User: The target is a CHAP domain-containing protein from the pseudomallei group.

Target sequence: MPYVSTHYSNNASAPVGRWTCAPTSKLAPFDKAPTGSVTSGVDLCGQCVSYVKRVCPTLPLTGQWRKGAPVKGNATIVAGTVIATFNAAGKYDGHAAIYVSQTKDGGILVYDQFVTPPTPQPVRQRRLRWGAHGRSNNGDNFYVVE

Starting minibinder: QTMKEKLFKEILKVVKKVEGVDDLDSAQVLYQQFEKIAKNKKFKKLALKNRKGYVKFLKKKYGVSKKLTESFIDFLKKNFKKYKKIFQ

Predicted complex (target, then binder):
């Protein structure tokens, strides 16, 4: 069964344009890119999984995620569905995001957050282009999380 | 780099060795378990003296595998003195 968020773009605990932390954190969303200890431990601020778990609280631990259907060309995926990259062993590895839509030539429209250099991003809508450089940026590598 | 950061990174290394990936969720669960063990004698006794019981507990409550739990117990036995003061 896919995991679907109903409040991914209007969630007060993970507001668009700000940084959010894992559900286990006591830190409220904030405006400056997280650094140091707040990107680890119980806070995991700015991590992609922290955002998707905030907006999809039924989501289990990443170790329990199963690789579902590929996203590219799949018209049955509803907006709010959690999607992610997986390694050859079928285990979550790389990036996770909230699916909004896709276009044939443009890639996947998502909401996500990440702390990875060179350009960390707060909770924001962006497009994962087909064929983009890097496993976590390439829409071709995304699957529905089950 | 604080001792809390160092502890988390060490736990993440244990997780990566067992699972082959940087599973931050499992590392976070185990980090919280380290804190609970440092703060609670009964919980410490469960983790260190009742391996089968602790494996069952983490599997049921968090879905943590037997292999990962056992590796965490080994980590805990080796590193408890070094890191327990963070939480005490």

The structures and binding changes discussed here all come from a model's predictions, not from measurements.

What does E19I, in the binder's first helix, do?

Reply: Predicted binding is stronger. E19 only grazes the target's K91, and the nonpolar isoleucine has no lasting contact with the target. Elsewhere, the binder's F8 loses its contact with target L44, and its Q32 loses target V42. These changes don't explain the gain. The variant becomes the incumbent, the design against which later mutations are compared.

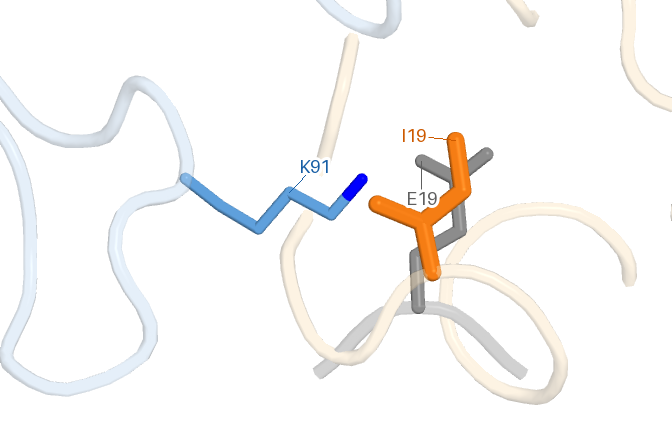
E19I near target K91, with the old side chain in gray, the new one in orange and target residues in blue. In every panel, a dashed line is a polar contact in that particular model; the text follows the consensus of the predictions, so the two can differ.

User: What about F8Q, in the same helix?

Reply: It comes out far behind in the prediction. In the incumbent, F8 rests against the target's G41. With glutamine there, the model cannot place the binder reliably. Glycine leaves the backbone exposed for a flat ring to cover, and a flexible, polar amide is probably a poor substitute. F8 stays.

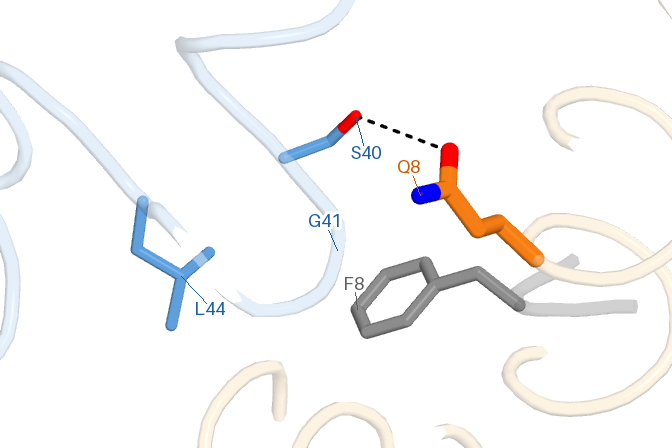
F8Q with target S40, G41 and L44.

User: And V21I, in the loop after that helix?

Reply: Predicted binding weakens, so valine is kept. V21 lies against the target's D93, while the variant's position on the target is uncertain. Isoleucine has the same branched, nonpolar character with one more carbon, which suggests there is little spare room here.

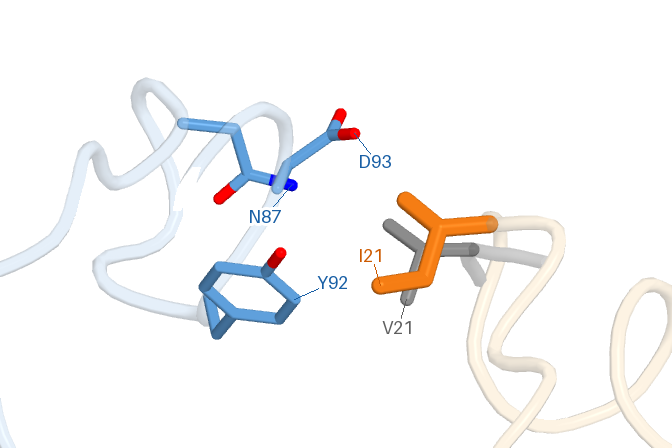
V21I with target N87, Y92 and D93.

User: How does G63T, in a later loop of the binder, fare?

Reply: This variant falls behind in the prediction and is dropped. The binder's G63 just brushes the target's Q64, and threonine leaves no dependable bound structure to inspect. The loop may need a backbone shape that glycine adopts easily, or a side chain may crowd the target.

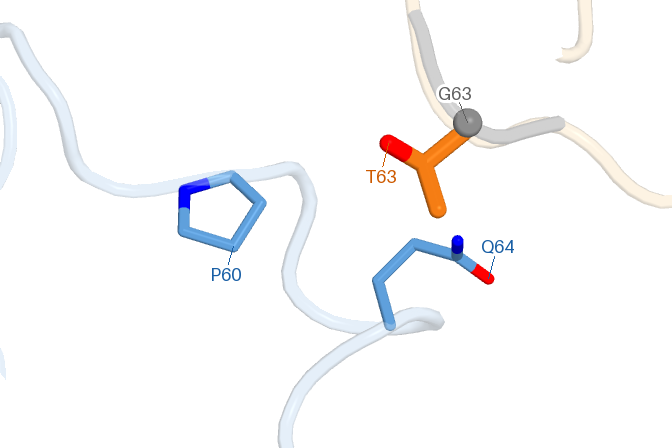
G63T with target P60 and Q64, the variant laid onto the earlier design's pose.

User: What happens with Y31M, in the second helix?

Reply: The prediction is for weaker binding. Y31 leans on the target's V42, and with methionine the model is unsure how the two proteins meet. Methionine is hydrophobic too, but a broad, rigid ring probably covers that valine better than a slim, flexible chain does. The incumbent keeps Y31.

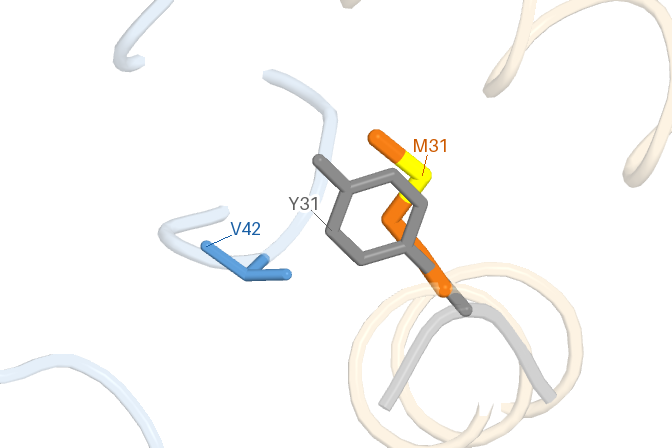
Y31M beside target V42.

User: Does K77E, in the fifth helix, change anything?

Reply: Predicted binding is about the same. Neither lysine nor glutamate keeps up a contact with the target, which is probably why even reversing the charge matters so little. The mutation is not carried forward.

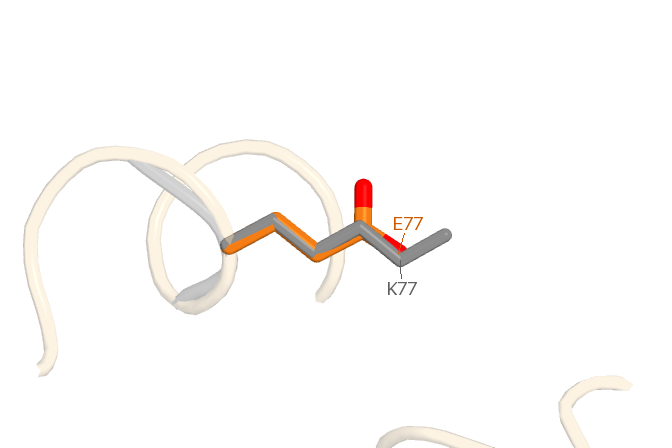
K77E, with the old binder laid onto the new pose and no target residue close enough to draw.

User: Back at the binder's position 63, what about G63M?

Reply: Predicted binding is much weaker. Glycine's light touch on target Q64 gives way to a complex the model cannot settle. Methionine lacks threonine's branch near the backbone, so branching alone is unlikely to be the trouble. Both results suggest that this spot does best with no side chain, and glycine remains.

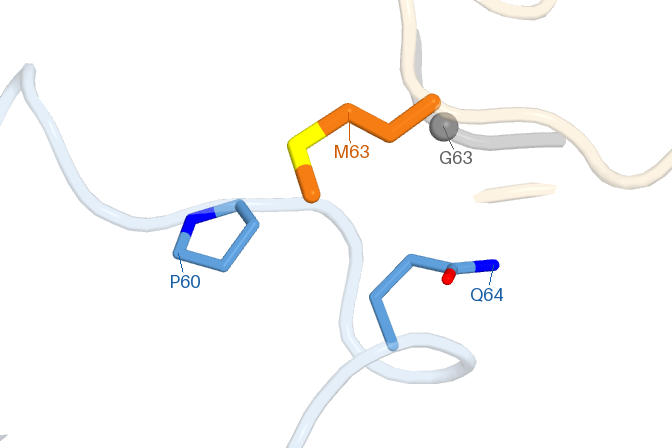
G63M with target P60 and Q64.

User: How about D25H, in the second helix?

Reply: It trails the incumbent in the prediction. D25 forms a salt bridge with the target's K53, hydrogen-bonds to the backbone of T62, and sits against both of those residues and L61. The histidine variant has no trustworthy placement. A bulkier, mostly neutral ring would give up the charge pairing and probably fit the backbone hydrogen bond less well, so D25 is retained.

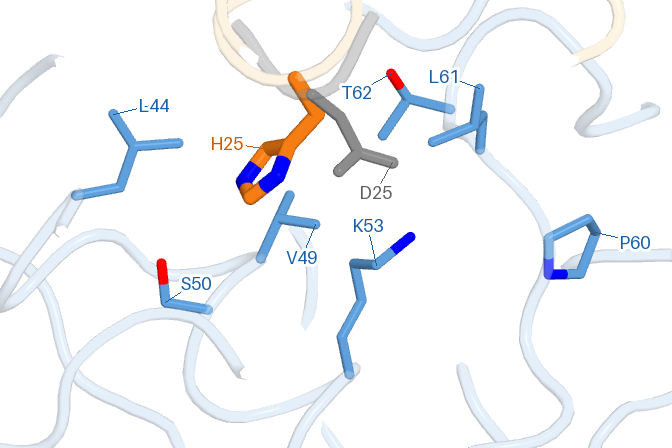
D25H with target residues including K53, L61 and T62.

User: And its neighbor, with S26T?

Reply: The prediction hardly moves. S26 skims the target's L61 and G63, and threonine skims the target's T62 and G63. The position seems to lie at the rim of the interface, where an added methyl group neither helps nor obstructs. Serine stays.

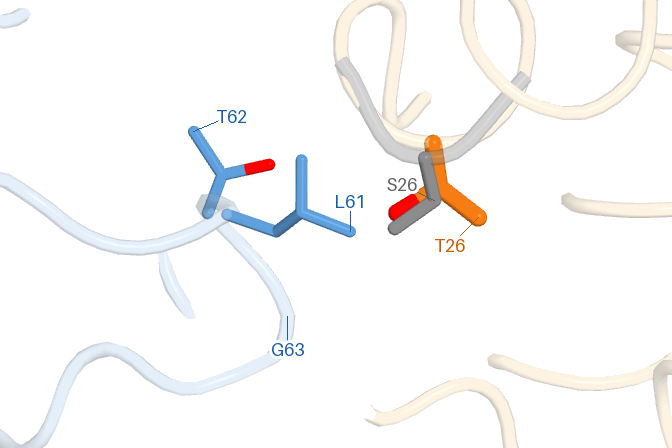
S26T with target L61, T62 and G63.

User: What does F8Y do?

Reply: Binding is predicted to be weaker, though the drop is smaller than with glutamine. F8 covers target G41, whereas the tyrosine variant cannot be positioned with confidence. Keeping the ring may limit the damage, but the added hydroxyl could crowd the site or be buried without a partner. The incumbent is unchanged.

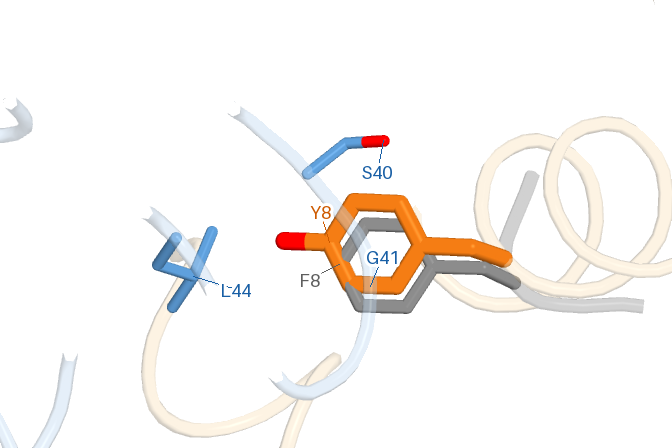
F8Y with target S40, G41 and L44.

User: What about V21F, in the loop after the first helix?

Reply: This one comes out behind in the prediction. Valine's contact with target D93 is replaced by an uncertain binding arrangement. Isoleucine and phenylalanine differ in shape but are both larger than valine, which supports the idea that space is tight. V21 is kept.

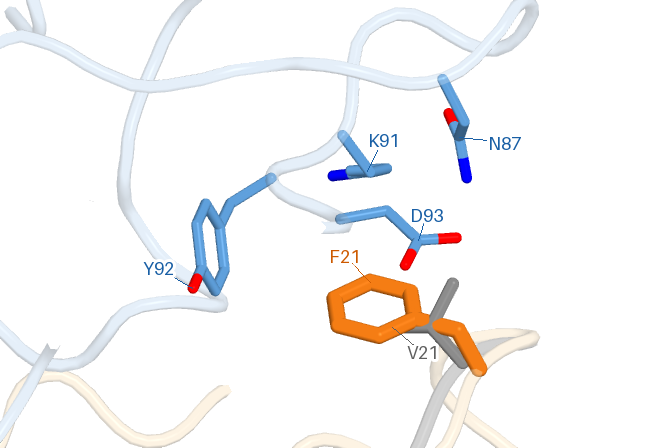
V21F with target N87, K91, Y92 and D93.

User: How does V29F, in the second helix, turn out?

Reply: Predicted binding is much stronger. V29 touches the target's L61, and phenylalanine keeps that partner while offering it a larger nonpolar surface. The binder's D25 also gains a contact with target V49. The ring probably fills space that valine leaves open and lets the helix sit more snugly. This variant is the new incumbent, carrying E19I and V29F.

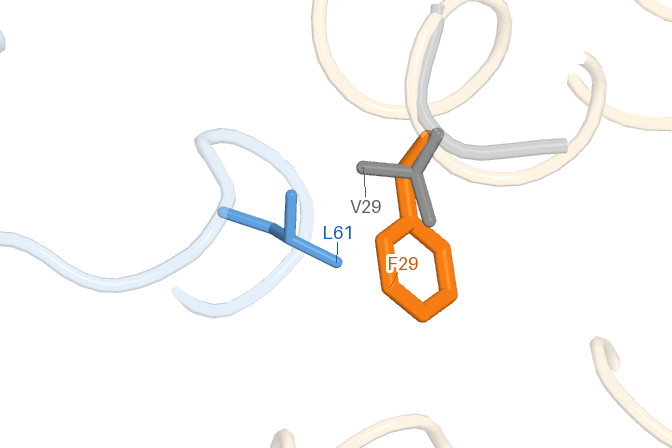
V29F beside target L61.

User: What is the result of F8K?

Reply: It lands far behind in the prediction and is discarded. The ring over target G41 is gone, and the model finds no convincing way to seat the binder. Lysine is flexible and charged, and costly to shield from water. Together with glutamine and tyrosine, it suggests that this surface prefers a wholly nonpolar ring.

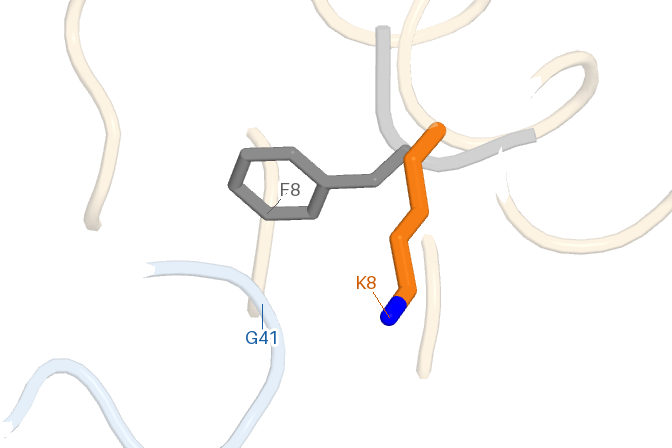
F8K beside target G41.

User: And Q28L, in the second helix?

Reply: It comes out ahead in the prediction. Q28 hydrogen-bonds to the target's T24 and to the backbone of V42, while nestling against V42 and L44. Leucine gives up both hydrogen bonds but keeps the two hydrophobic partners, and the binder's F8 now reaches V42 as well. A nonpolar side chain apparently suits this patch well enough to outweigh the lost bonds, which in any case compete with bonds to water. Q28L joins E19I and V29F in the incumbent.

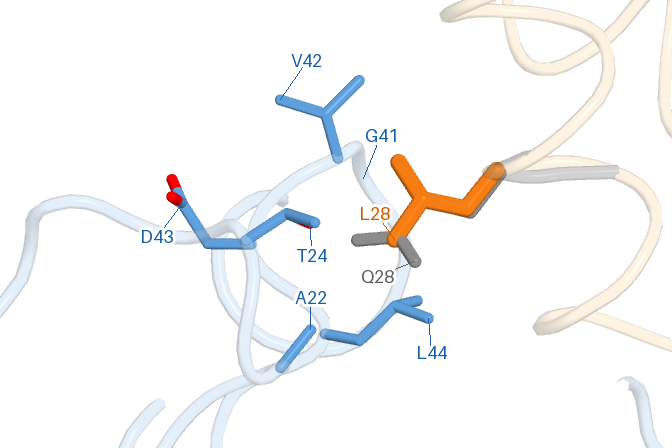
Q28L with target residues including T24, V42 and L44.

User: What about E70D, in the fifth helix?

Reply: There is no real change in predicted binding. The mutation shortens the side chain and keeps its charge, and neither version engages the target in a sustained way. E70 stays.

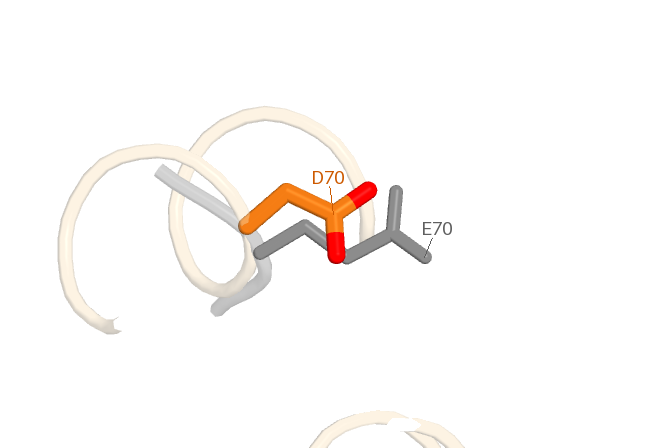
E70D, with no target residue near enough to be drawn.

User: How does V14I, in the first helix, compare?

Reply: It is roughly level with the incumbent in the prediction. Neither valine nor isoleucine makes a persistent contact with the target. The same extra carbon that hurts at the binder's position 21 is tolerated here, presumably because it lies off the interface. The mutation is not adopted.

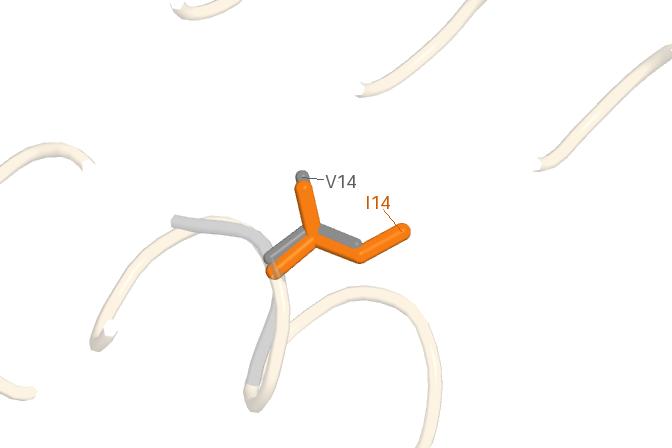
V14I, with no target residue within drawing range.

User: What does Q32Y, in the second helix, do?

Reply: Predicted binding is essentially unchanged. Q32 sits against the target's T24 and hydrogen-bonds to it. Tyrosine keeps the contact without the bond, and the binder's F8 regains target L44. The loss and the gain may offset each other, and the incumbent keeps Q32.

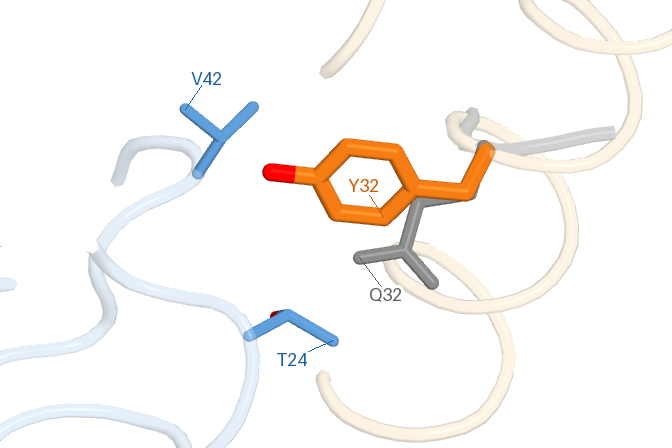
Q32Y with target T24 and V42.

User: Which design is best overall?

Reply: The incumbent with E19I, Q28L and V29F. Its predicted binding is much stronger than the starting design's, and the model is confident in its interface.

Final sequence: QTMKEKLFKEILKVVKKVIGVDDLDSALFLYQQFEKIAKNKKFKKLALKNRKGYVKFLKKKYGVSKKLTESFIDFLKKNFKKYKKIFQ

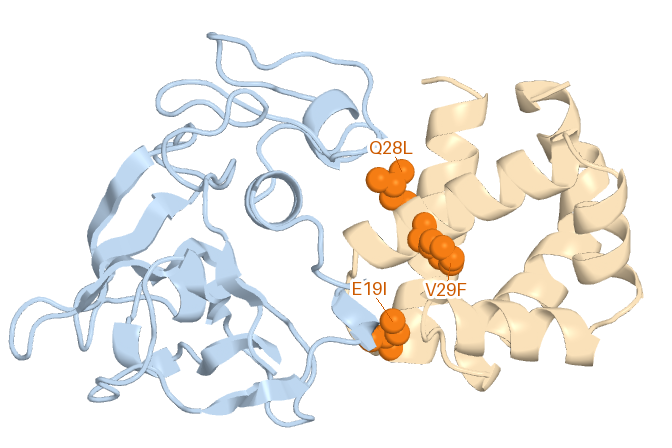
The whole final complex, with the target in pale blue, the binder in pale orange and the side chains that differ from the start as orange spheres.

User: What does this target want from a binder?

Reply: The predictions favor nonpolar coverage of the target's loop from G41 to L44 and of its L61, alongside a charged anchor. Most of this comes from the binder's second helix. There, L28 meets target V42 and L44, Y31 lays a ring on V42, and F29 covers L61 with more bulk than valine offers. From the first helix, F8 spans target S40, G41 and V42, and phenylalanine is preferred to every replacement tried.

The anchor is the binder's D25, whose short, acidic side chain pairs with target K53 and hydrogen-bonds to the backbone of T62. The binder's E5, D23 and Q32 add hydrogen bonds to target S37, T62 and T24, respectively, and its L24 touches target L44 and Q47. Of these four positions, only 32 is tested, and it accepts tyrosine too. Isoleucine is favored over glutamate at binder position 19, for reasons the contacts leave open.

On the binder, the predictions argue against polar or charged groups at position 8, side chains larger than valine at 21, histidine at 25, methionine in place of the ring at 31, and adding a side chain at 63. The mutations tried at 14, 26, 70 and 77 make little difference. What the predictions reward most clearly is a fuller nonpolar fit against the target's hydrophobic residues, with the D25 anchor left intact.